# Substitutions in a minibinder against a DUF4375 protein

The target is a DUF4375 domain-containing protein from Pseudomonadota.

Target sequence: MTILSTSAKEDLSLYNNEFFQFSPDWEFMPEAKYLKFDNKWLVTAEFGCSCGFRHLCGGSVELGFGEPEDWFPETASTIESTRQVIALIRAIVEKGEHVDCVDGWCNDQEEAEPLDGELDINLETIENLSFRFFENYRFNFVKQ

Starting binder sequence: WNIEEVLEFMGEKMSERLRKSSRFDVKFIFRRRGIEISEEELDRYTEFHVEDYVKRHGPLYVHRELRRRARQ

In silico complex, binder last:
């Protein structure tokens, strides 16, 4: 599941559509302690699951951002859900607000899993169609 | 490749984590919709969720395994 925090005070659920949903149901994830900004959200894709976004699994993050590969097909809805959510994140950061996120495994334990890493994501160097979440990473979205 | 091969490439620890996380996700999704499900339904939907994850991410685990073998 993907959780997100931001300094922006607007109600992000007003942008909800069939491709992504923001909701206040983030508290079940202990990894929320890695989020640094005041306003927290659960971010889901099609069918209410963050699995509907483009992801790289642990051990595969070296592939990085990029267009879909022939050997790693991704559905049109996965591509579009990811494109739209990163476009919204870009719009928020362009207004001067902060955004970070954590993509993690759901569990019913109170302890957060250690992250595999953290990255500052320079939105000026990536295209919306190339973006992927990394499992068990914190992303901090910046404009540099 | 098939699902069992991918689960083997993931290893026992990560495969168990996938099943536990999938079970939690199924419970969470149905609870948010106000739908109660039986333990049998939960088990069935959990297996569908595991299979879906493997179908979506299987190519990554296969690619990783092939790179590992090429370096031996």
């Amino acid at each position: 599941m993907t959780i997100l925090s931001t300094s922006a005070k607007e109600d992000l659920s007003l942008y909800n559509n069939e491709f992504f949903q923001f909701s206040p149901d983030w508290e079940f994830m202990p990894e929320a302690k890695y989020l640094k900004f005041d306003n927290k959200w659960l971010v889901t894709a099609e069918f209410g699951c963050s699995c509907g976004f483009r992801h790289l699994c642990g051990g595969s993050v070296e592939l990085g951002f990029g267009e879909p590969e022939d050997w790693f097909p991704e559905t049109a809805s996965t591509i579009e859900s990811t494109r739209q959510v990163i476009a919204l994140i870009r719009a928020i950061v362009e207004k001067g607000e902060h955004v970070d996120c954590v993509d993690g495994w759901c569990n019913d334990q109170e302890e957060a899993e250690p992250l595999d890493g953290e990255l500052d994501i320079n939105l000026e160097t990536i295209e919306n169609l190339s973006f992927r979440f990394f499992e068990n990473y914190r992303f901090n979205f910046v404009k540099q | 490749w098939n699902i069992e091969e991918v689960l083997e490439f993931m290893g026992e620890k990560m495969s168990e984590r996938l099943r536990k996380s999938s079970r939690f996700d199924v419970k969470f999704i149905f609870r948010r919709r106000g739908i109660e499900i039986s333990e049998e339904e939960l088990d069935r939907y959990t297996e569908f969720h595991v299979e879906d994850y493997v179908k979506r991410h299987g190519p990554l685990y296969v690619h990783r395994e092939l790179r590992r073998r090429a370096r031996q």

All structures and binding effects described here are computed predictions, not measurements.

## D25P, R32P and R56M

With D25P and R32P in helix 2 and R56M in helix 3, the mutant is predicted to bind far worse than the start. Originally, binder Asp25 rests against target Cys106, binder Arg32 forms a salt bridge with target Asp25, and binder Arg56 hydrogen-bonds to the backbone of target Cys51. The mutant has no reliable bound pose. Two prolines could disrupt helix 2, though their effect can't be separated from that of R56M. The start remains the working design.

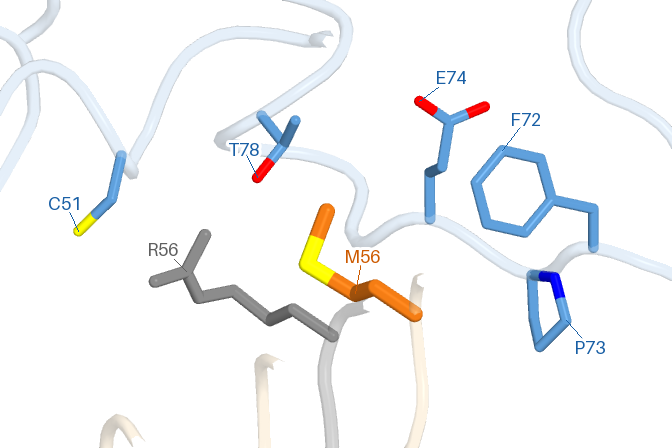
R56M near target Cys51, Phe72 and Pro73, with the old side chain in gray, the new one in orange and target residues in blue. In every panel, a dashed line is a polar contact in that particular model; the text counts only contacts that most of the models share.

## R32L

R32L, in helix 2, is computed to be unfavorable. Leucine still touches target Asp25, but it puts a nonpolar group where arginine supplied an opposite charge. The lost salt bridge probably outweighs a new hydrogen bond from binder Arg67 to the backbone of target Gly59. Arg32 stays.

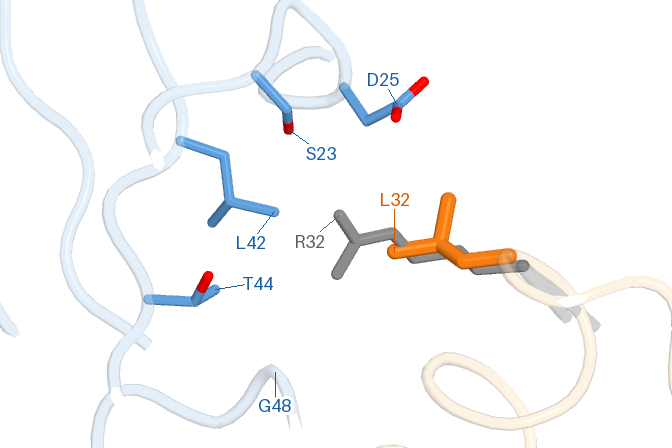
R32L beside target Ser23, Asp25 and Leu42.

## I29L

The helix 2 substitution I29L scores about level with the working design and is not kept. Isoleucine only grazes the target loop of Phe47, Gly48 and Cys49, and leucine brushes just Phe47, so there seems to be little at stake.

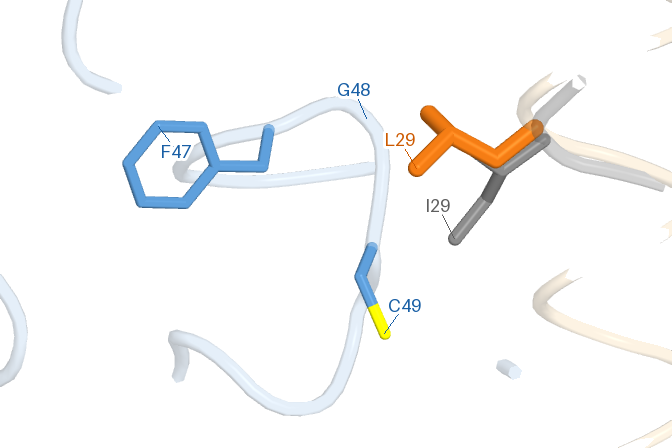
I29L next to target Phe47, Gly48 and Cys49.

## F28M, P59W and L60W

Combining F28M in helix 2 with P59W and L60W in helix 3 comes out behind in the prediction. In the working design, binder Phe28 sits against target Met1, Phe28 and Leu42. Binder Pro59 and Leu60 share target Trp71 and Phe72, and the leucine also meets target Leu56, Cys57 and Ser60. Adjacent tryptophans may crowd this patch, but the mutant's placement is too uncertain to tell. It is dropped.

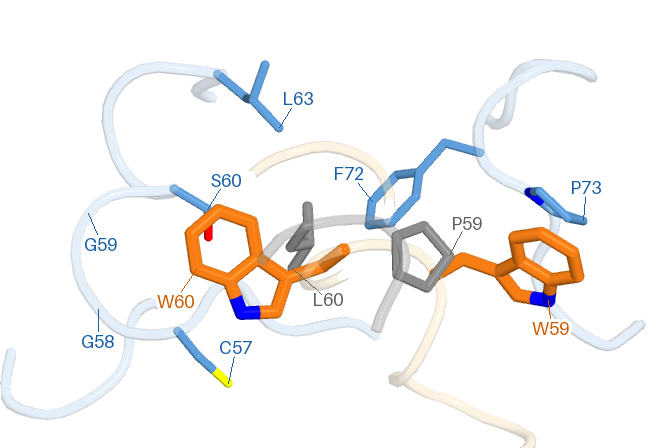
L60W and P59W near target Cys57, Ser60, Leu63 and Phe72.

## F28Y

F28Y leaves predicted binding essentially unchanged. This helix 2 tyrosine retains the ring's contacts with target Met1, Phe28 and Leu42 and adds a hydrogen bond to target Asp25, while binder Ser21 gains packing against target Cys106. The new bond may only repay the cost of taking the hydroxyl out of water. The working design keeps phenylalanine.

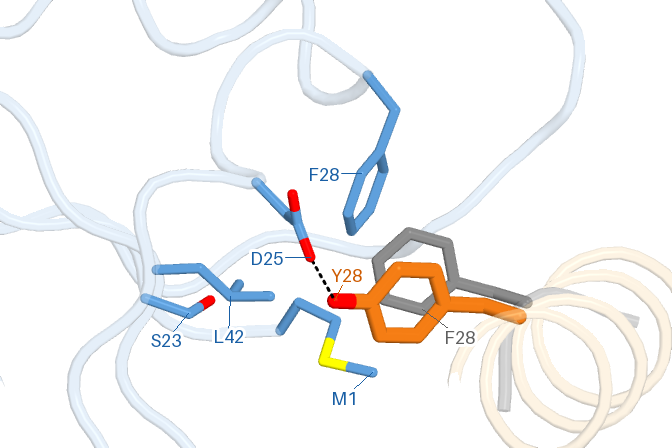
F28Y among target Met1, Asp25, Phe28 and Leu42.

## S21W, H49M and R64N

The mutant carrying S21W in helix 2 and H49M and R64N in helix 3 scores far below the working design. Beforehand, binder Ser21 lies against target Trp105 and hydrogen-bonds to the Cys106 backbone. Binder Arg64 bonds to the backbone of target Gly58, while binder His49 hardly reaches target Cys49. No dependable pose emerges for the mutant, which is discarded. Tryptophan may be too bulky for the serine's spot, and asparagine too short for the arginine's bond.

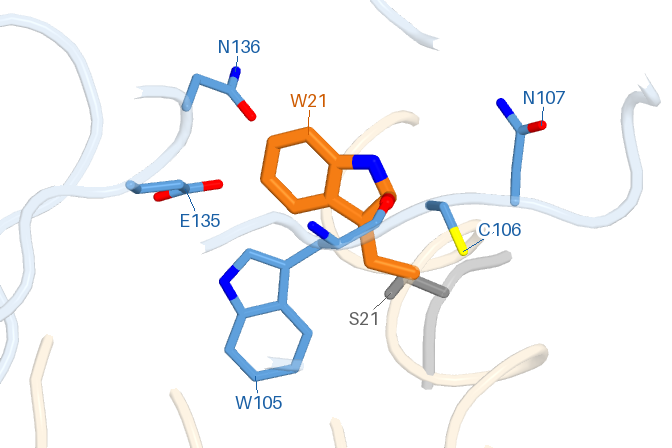
S21W beside target Trp105, Cys106 and Asn107.

## Y53I

On its own, Y53I in helix 3 is predicted to bind far more weakly. Tyrosine both packs against target Trp105 and hydrogen-bonds to target Glu135. Isoleucine has neither a ring nor a hydroxyl, which plausibly explains why the complex can no longer be modelled with confidence. Tyr53 stays.

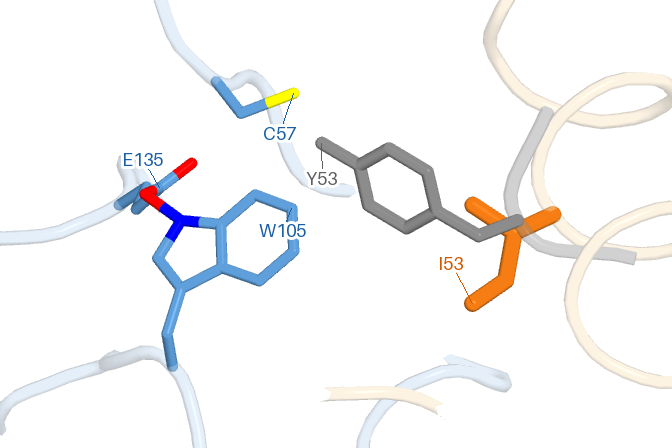
Y53I near target Cys57, Trp105 and Glu135.

## H57M

H57M, also in helix 3, is predicted to bind better. Histidine only skims target His55 and Cys57, whereas methionine settles against both and against target Leu56. Its flexible, nonpolar chain probably follows this loop more closely than a rigid, polar ring can. This mutant becomes the working design.

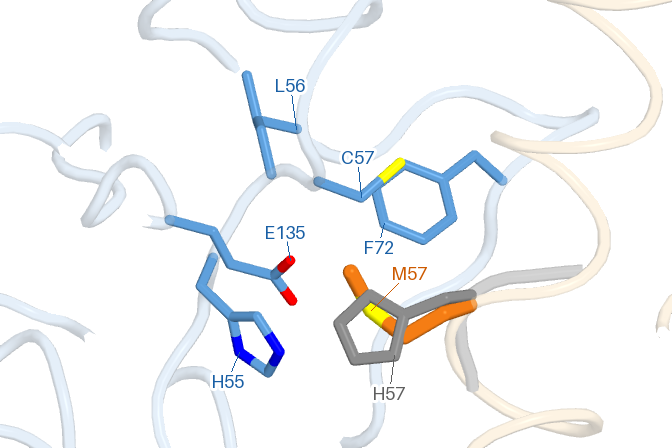
H57M alongside target His55, Leu56 and Cys57.

## D25M, P59I and L60F

Together, D25M in helix 2 and P59I and L60F in helix 3 are computed to be unfavorable. Binder Met25 extends the aspartate's contact with target Cys106 to Met1 and Cys49, and binder Ile59 retains target Trp71 and Phe72. Binder Phe60 trades target Trp71 for Leu63. Nearby, binder Arg64 loses its hold on target Gly58 and Gly59, although binder Arg67 gains a bond to the latter's backbone. A shifted fit along helix 3 could be masking a benefit at position 25. None of these substitutions is carried forward.

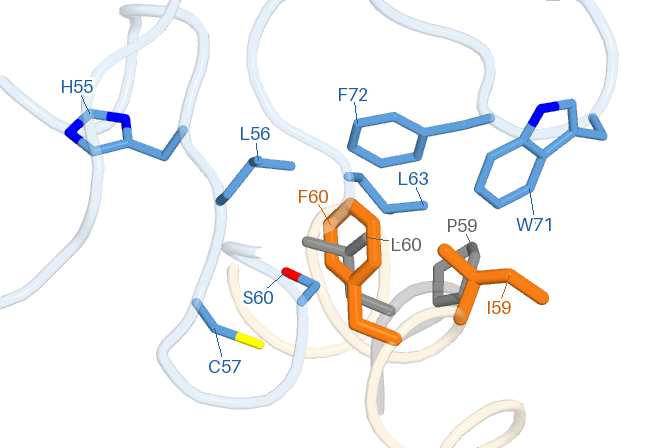
L60F and P59I near target Leu56, Leu63, Trp71 and Phe72.

## H63R, R64Q and R67K

With H63R, R64Q and R67K, all in helix 3, the mutant comes out ahead in the prediction. Binder Arg63 preserves the histidine's contact with target Trp71, adding packing against target Leu63 and a salt bridge to target Glu62. Binder Gln64 maintains the backbone bond to target Gly58 and the contact with Gly59, and also hydrogen-bonds to target Ser60. Binder Lys67 pairs with target Glu62, as the arginine did. The added polar contacts are a likely explanation, though no single substitution can take the credit. All three join the working design.

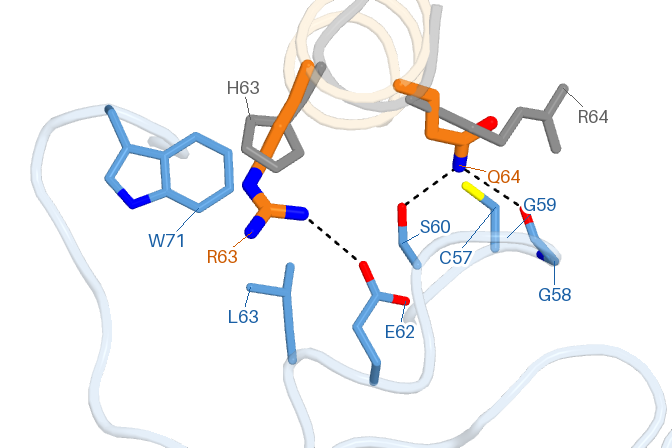
R64Q and H63R by target Gly58, Ser60, Glu62 and Trp71.

## F24Q, P59Y, Y61L and K67H

F24Q in helix 2, with P59Y, Y61L and K67H in helix 3, is predicted to bind much worse. Binder Phe24 normally covers target Phe28 and the loop from Cys106 to Asp108. The binder's Pro59, Tyr61 and Lys67 engage the target's Trp71/Phe72 pair, Cys57 and Glu62, respectively. Losing aromatic packing and a salt bridge could account for the result, but there is no trustworthy pose to check. The mutant is set aside.

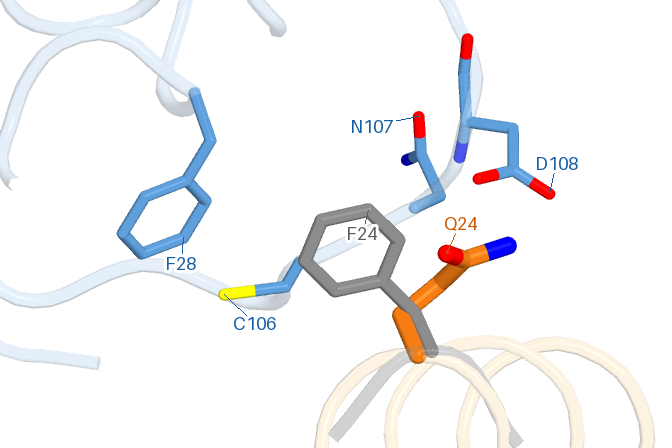
F24Q laid onto the working design's pose, near target Phe28, Cys106, Asn107 and Asp108.

## M14V, D25F and P59L

M14V and D25F in helix 2, plus P59L in helix 3, score far below the working design. Going in, binder Met14 touches target Trp105, binder Asp25 now touches target Met1, and binder Pro59 meets target Trp71 and Phe72. Valine might fall short of the tryptophan, or phenylalanine might overfill its site. An uncertain pose leaves the cause open, and nothing is kept.

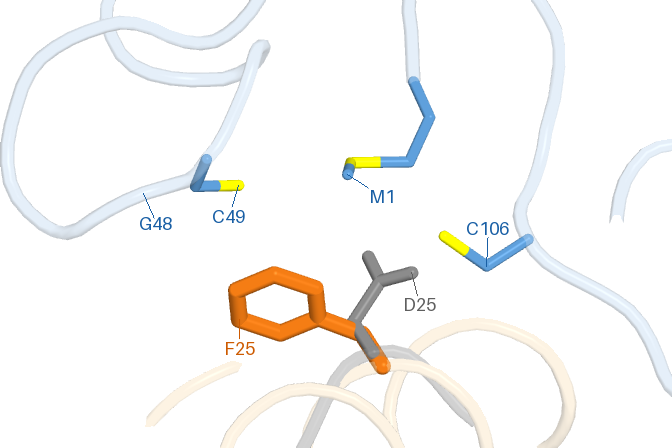
D25F among target Met1, Gly48, Cys49 and Cys106.

## F28M, R56H, L60K and Q64R

The combination of F28M in helix 2 with R56H, L60K and Q64R in helix 3 is computed to be strongly unfavorable. It removes the ring facing target Met1, Phe28 and Leu42, and replaces the side chains bonded to target Cys51, Gly58 and Ser60. It also puts a charge where binder Leu60 occupies a largely nonpolar patch. That could be costly, although the new contacts can't be reliably modelled. The working design stands.

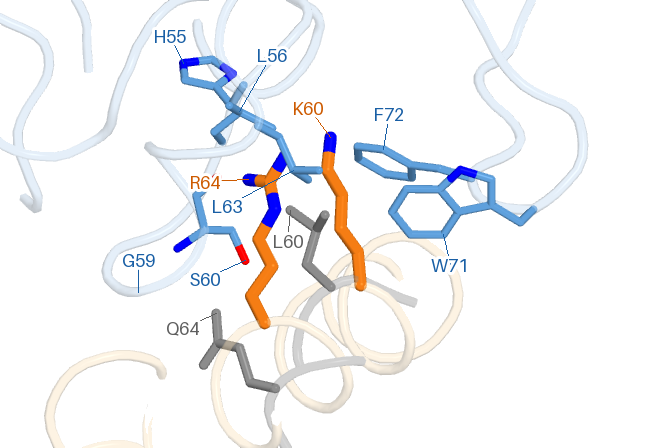
L60K and Q64R overlaid on the working design's pose, near target Leu56, Ser60, Trp71 and Phe72.

## R17M, S21V and Y53W

Making R17M and S21V in helix 2 along with Y53W in helix 3 puts the mutant far behind in the prediction. All three original residues touch target Trp105. The serine and tyrosine also hydrogen-bond to the target's Cys106 backbone and Glu135, respectively. Removing both hydroxyls while reshaping this cluster may be why no convincing pose appears. The originals stay.

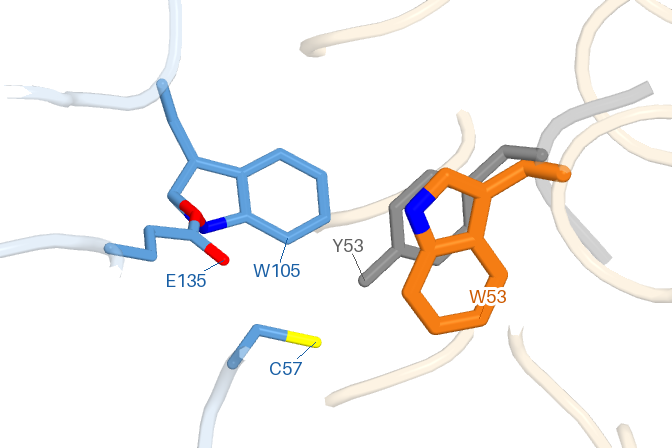
Y53W beside target Cys57, Trp105 and Glu135.

## I29V

I29V makes no appreciable difference to predicted binding and is not adopted. The helix 2 isoleucine lightly touches target Gly48 and Cys49, and valine makes similarly faint contact with target Phe47 and Gly48. As with leucine, the position seems tolerant of a modest change in aliphatic shape.

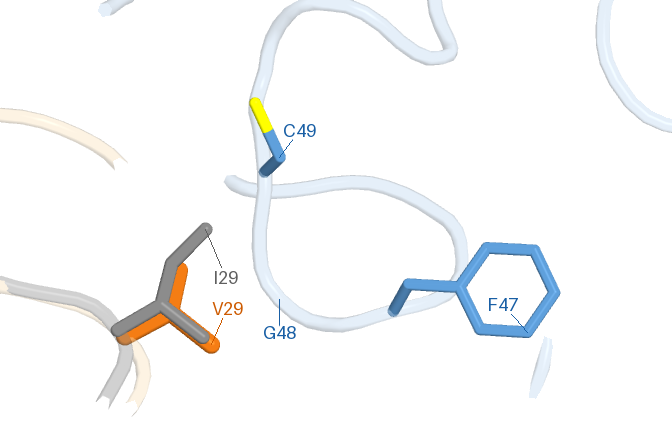
I29V by target Phe47, Gly48 and Cys49.

## S21W, R32Y and R63I

A mutant with S21W and R32Y in helix 2 and R63I in helix 3 is predicted to bind far more weakly. It gives up the arginines that pair with target Asp25 and Glu62, the first of which also bonds to target Ser23. Tryptophan again replaces the small serine next to target Trp105. Lost charge pairing and crowding are both plausible, but the bound arrangement is unresolved. This mutant goes no further.

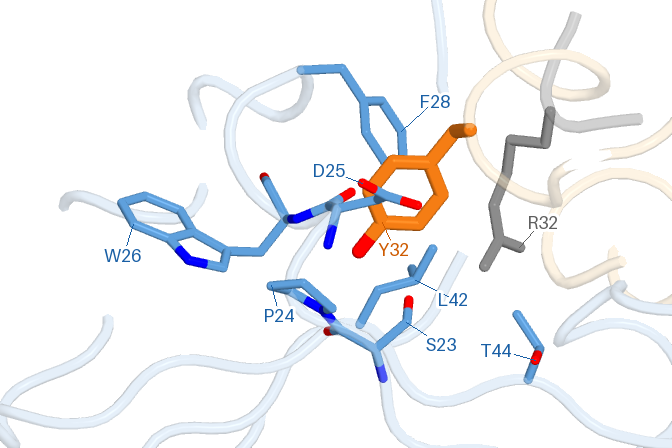
R32Y placed on the working design's pose, near target Ser23, Asp25 and Phe28.

## S21N, D25I, R31K and K55R

S21N, D25I and R31K in helix 2, with K55R in helix 3, score above the working design. Binder Asn21 preserves the serine's packing against target Trp105 and its bond to the Cys106 backbone. Where aspartate met only target Met1, binder Ile25 also reaches target Cys49 and Cys106. Binder positions 31 and 55 have no persistent target contact before or after. A nonpolar side chain among these sulfur-containing residues is a reasonable explanation, but D25I is never tested alone. All four are kept.

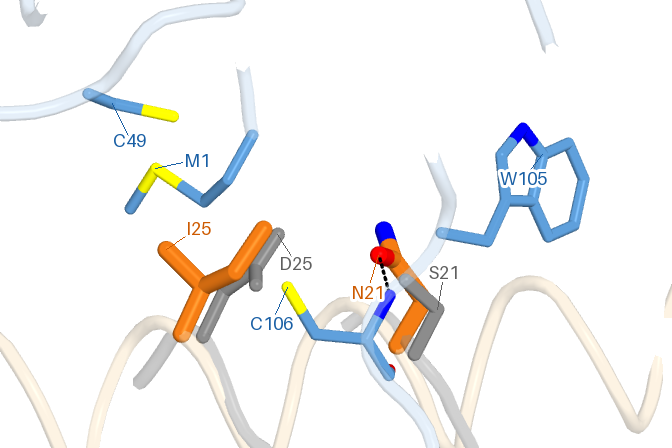
D25I and S21N near target Met1, Cys49, Trp105 and Cys106.

## The resulting design and what the target favors

The best design carries S21N, D25I, R31K, K55R, H57M, H63R, R64Q and R67K, and it is predicted to bind far better than the start, with a confidently modelled interface.

Final binder sequence: WNIEEVLEFMGEKMSERLRKNSRFIVKFIFKRRGIEISEEELDRYTEFHVEDYVRRMGPLYVRQELKRRARQ

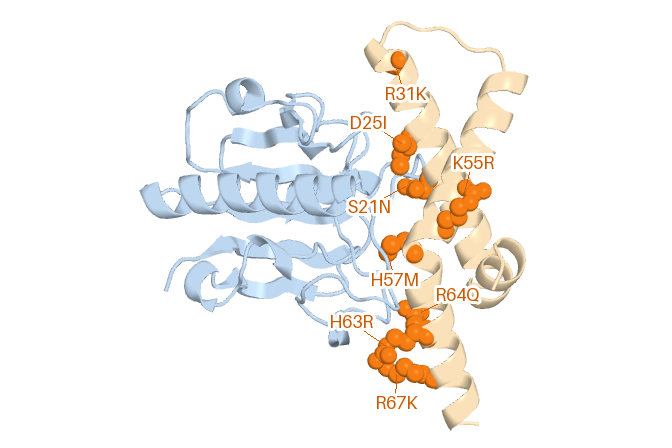
The whole final complex, with the target in pale blue, the binder in pale orange and side chains that differ from the start as orange spheres.

Around target Trp105, the predictions favor a cluster of binder Met14, Arg17, Leu18 and Tyr53, with the tyrosine also bonding to target Glu135. A compact serine or asparagine at binder position 21 supplies the bond to the target's Cys106 backbone. Further along helix 2, the favored design has aromatic rings at 24 and 28, a nonpolar isoleucine at 25, and Arg32 opposite target Asp25. Position 29 accepts isoleucine, leucine or valine.

On helix 3, the predictions favor nonpolar Met57 and Leu60 against the target loop around Leu56, with binder Pro59 against target Trp71 and Phe72. Binder Arg63, Gln64 and Lys67 are favored as a set. In the final model, the glutamine bonds to target Gly58 and Ser60 and the lysine pairs with target Glu62, while the arginine retains only its packing.

The clearest predicted penalties come from putting aliphatic residues in place of binder Tyr53 or Arg32. Prolines within helix 2, tryptophan at 21, larger residues at 59, and aromatic or charged residues at 60 also look worth avoiding, though that evidence comes only from combined substitutions.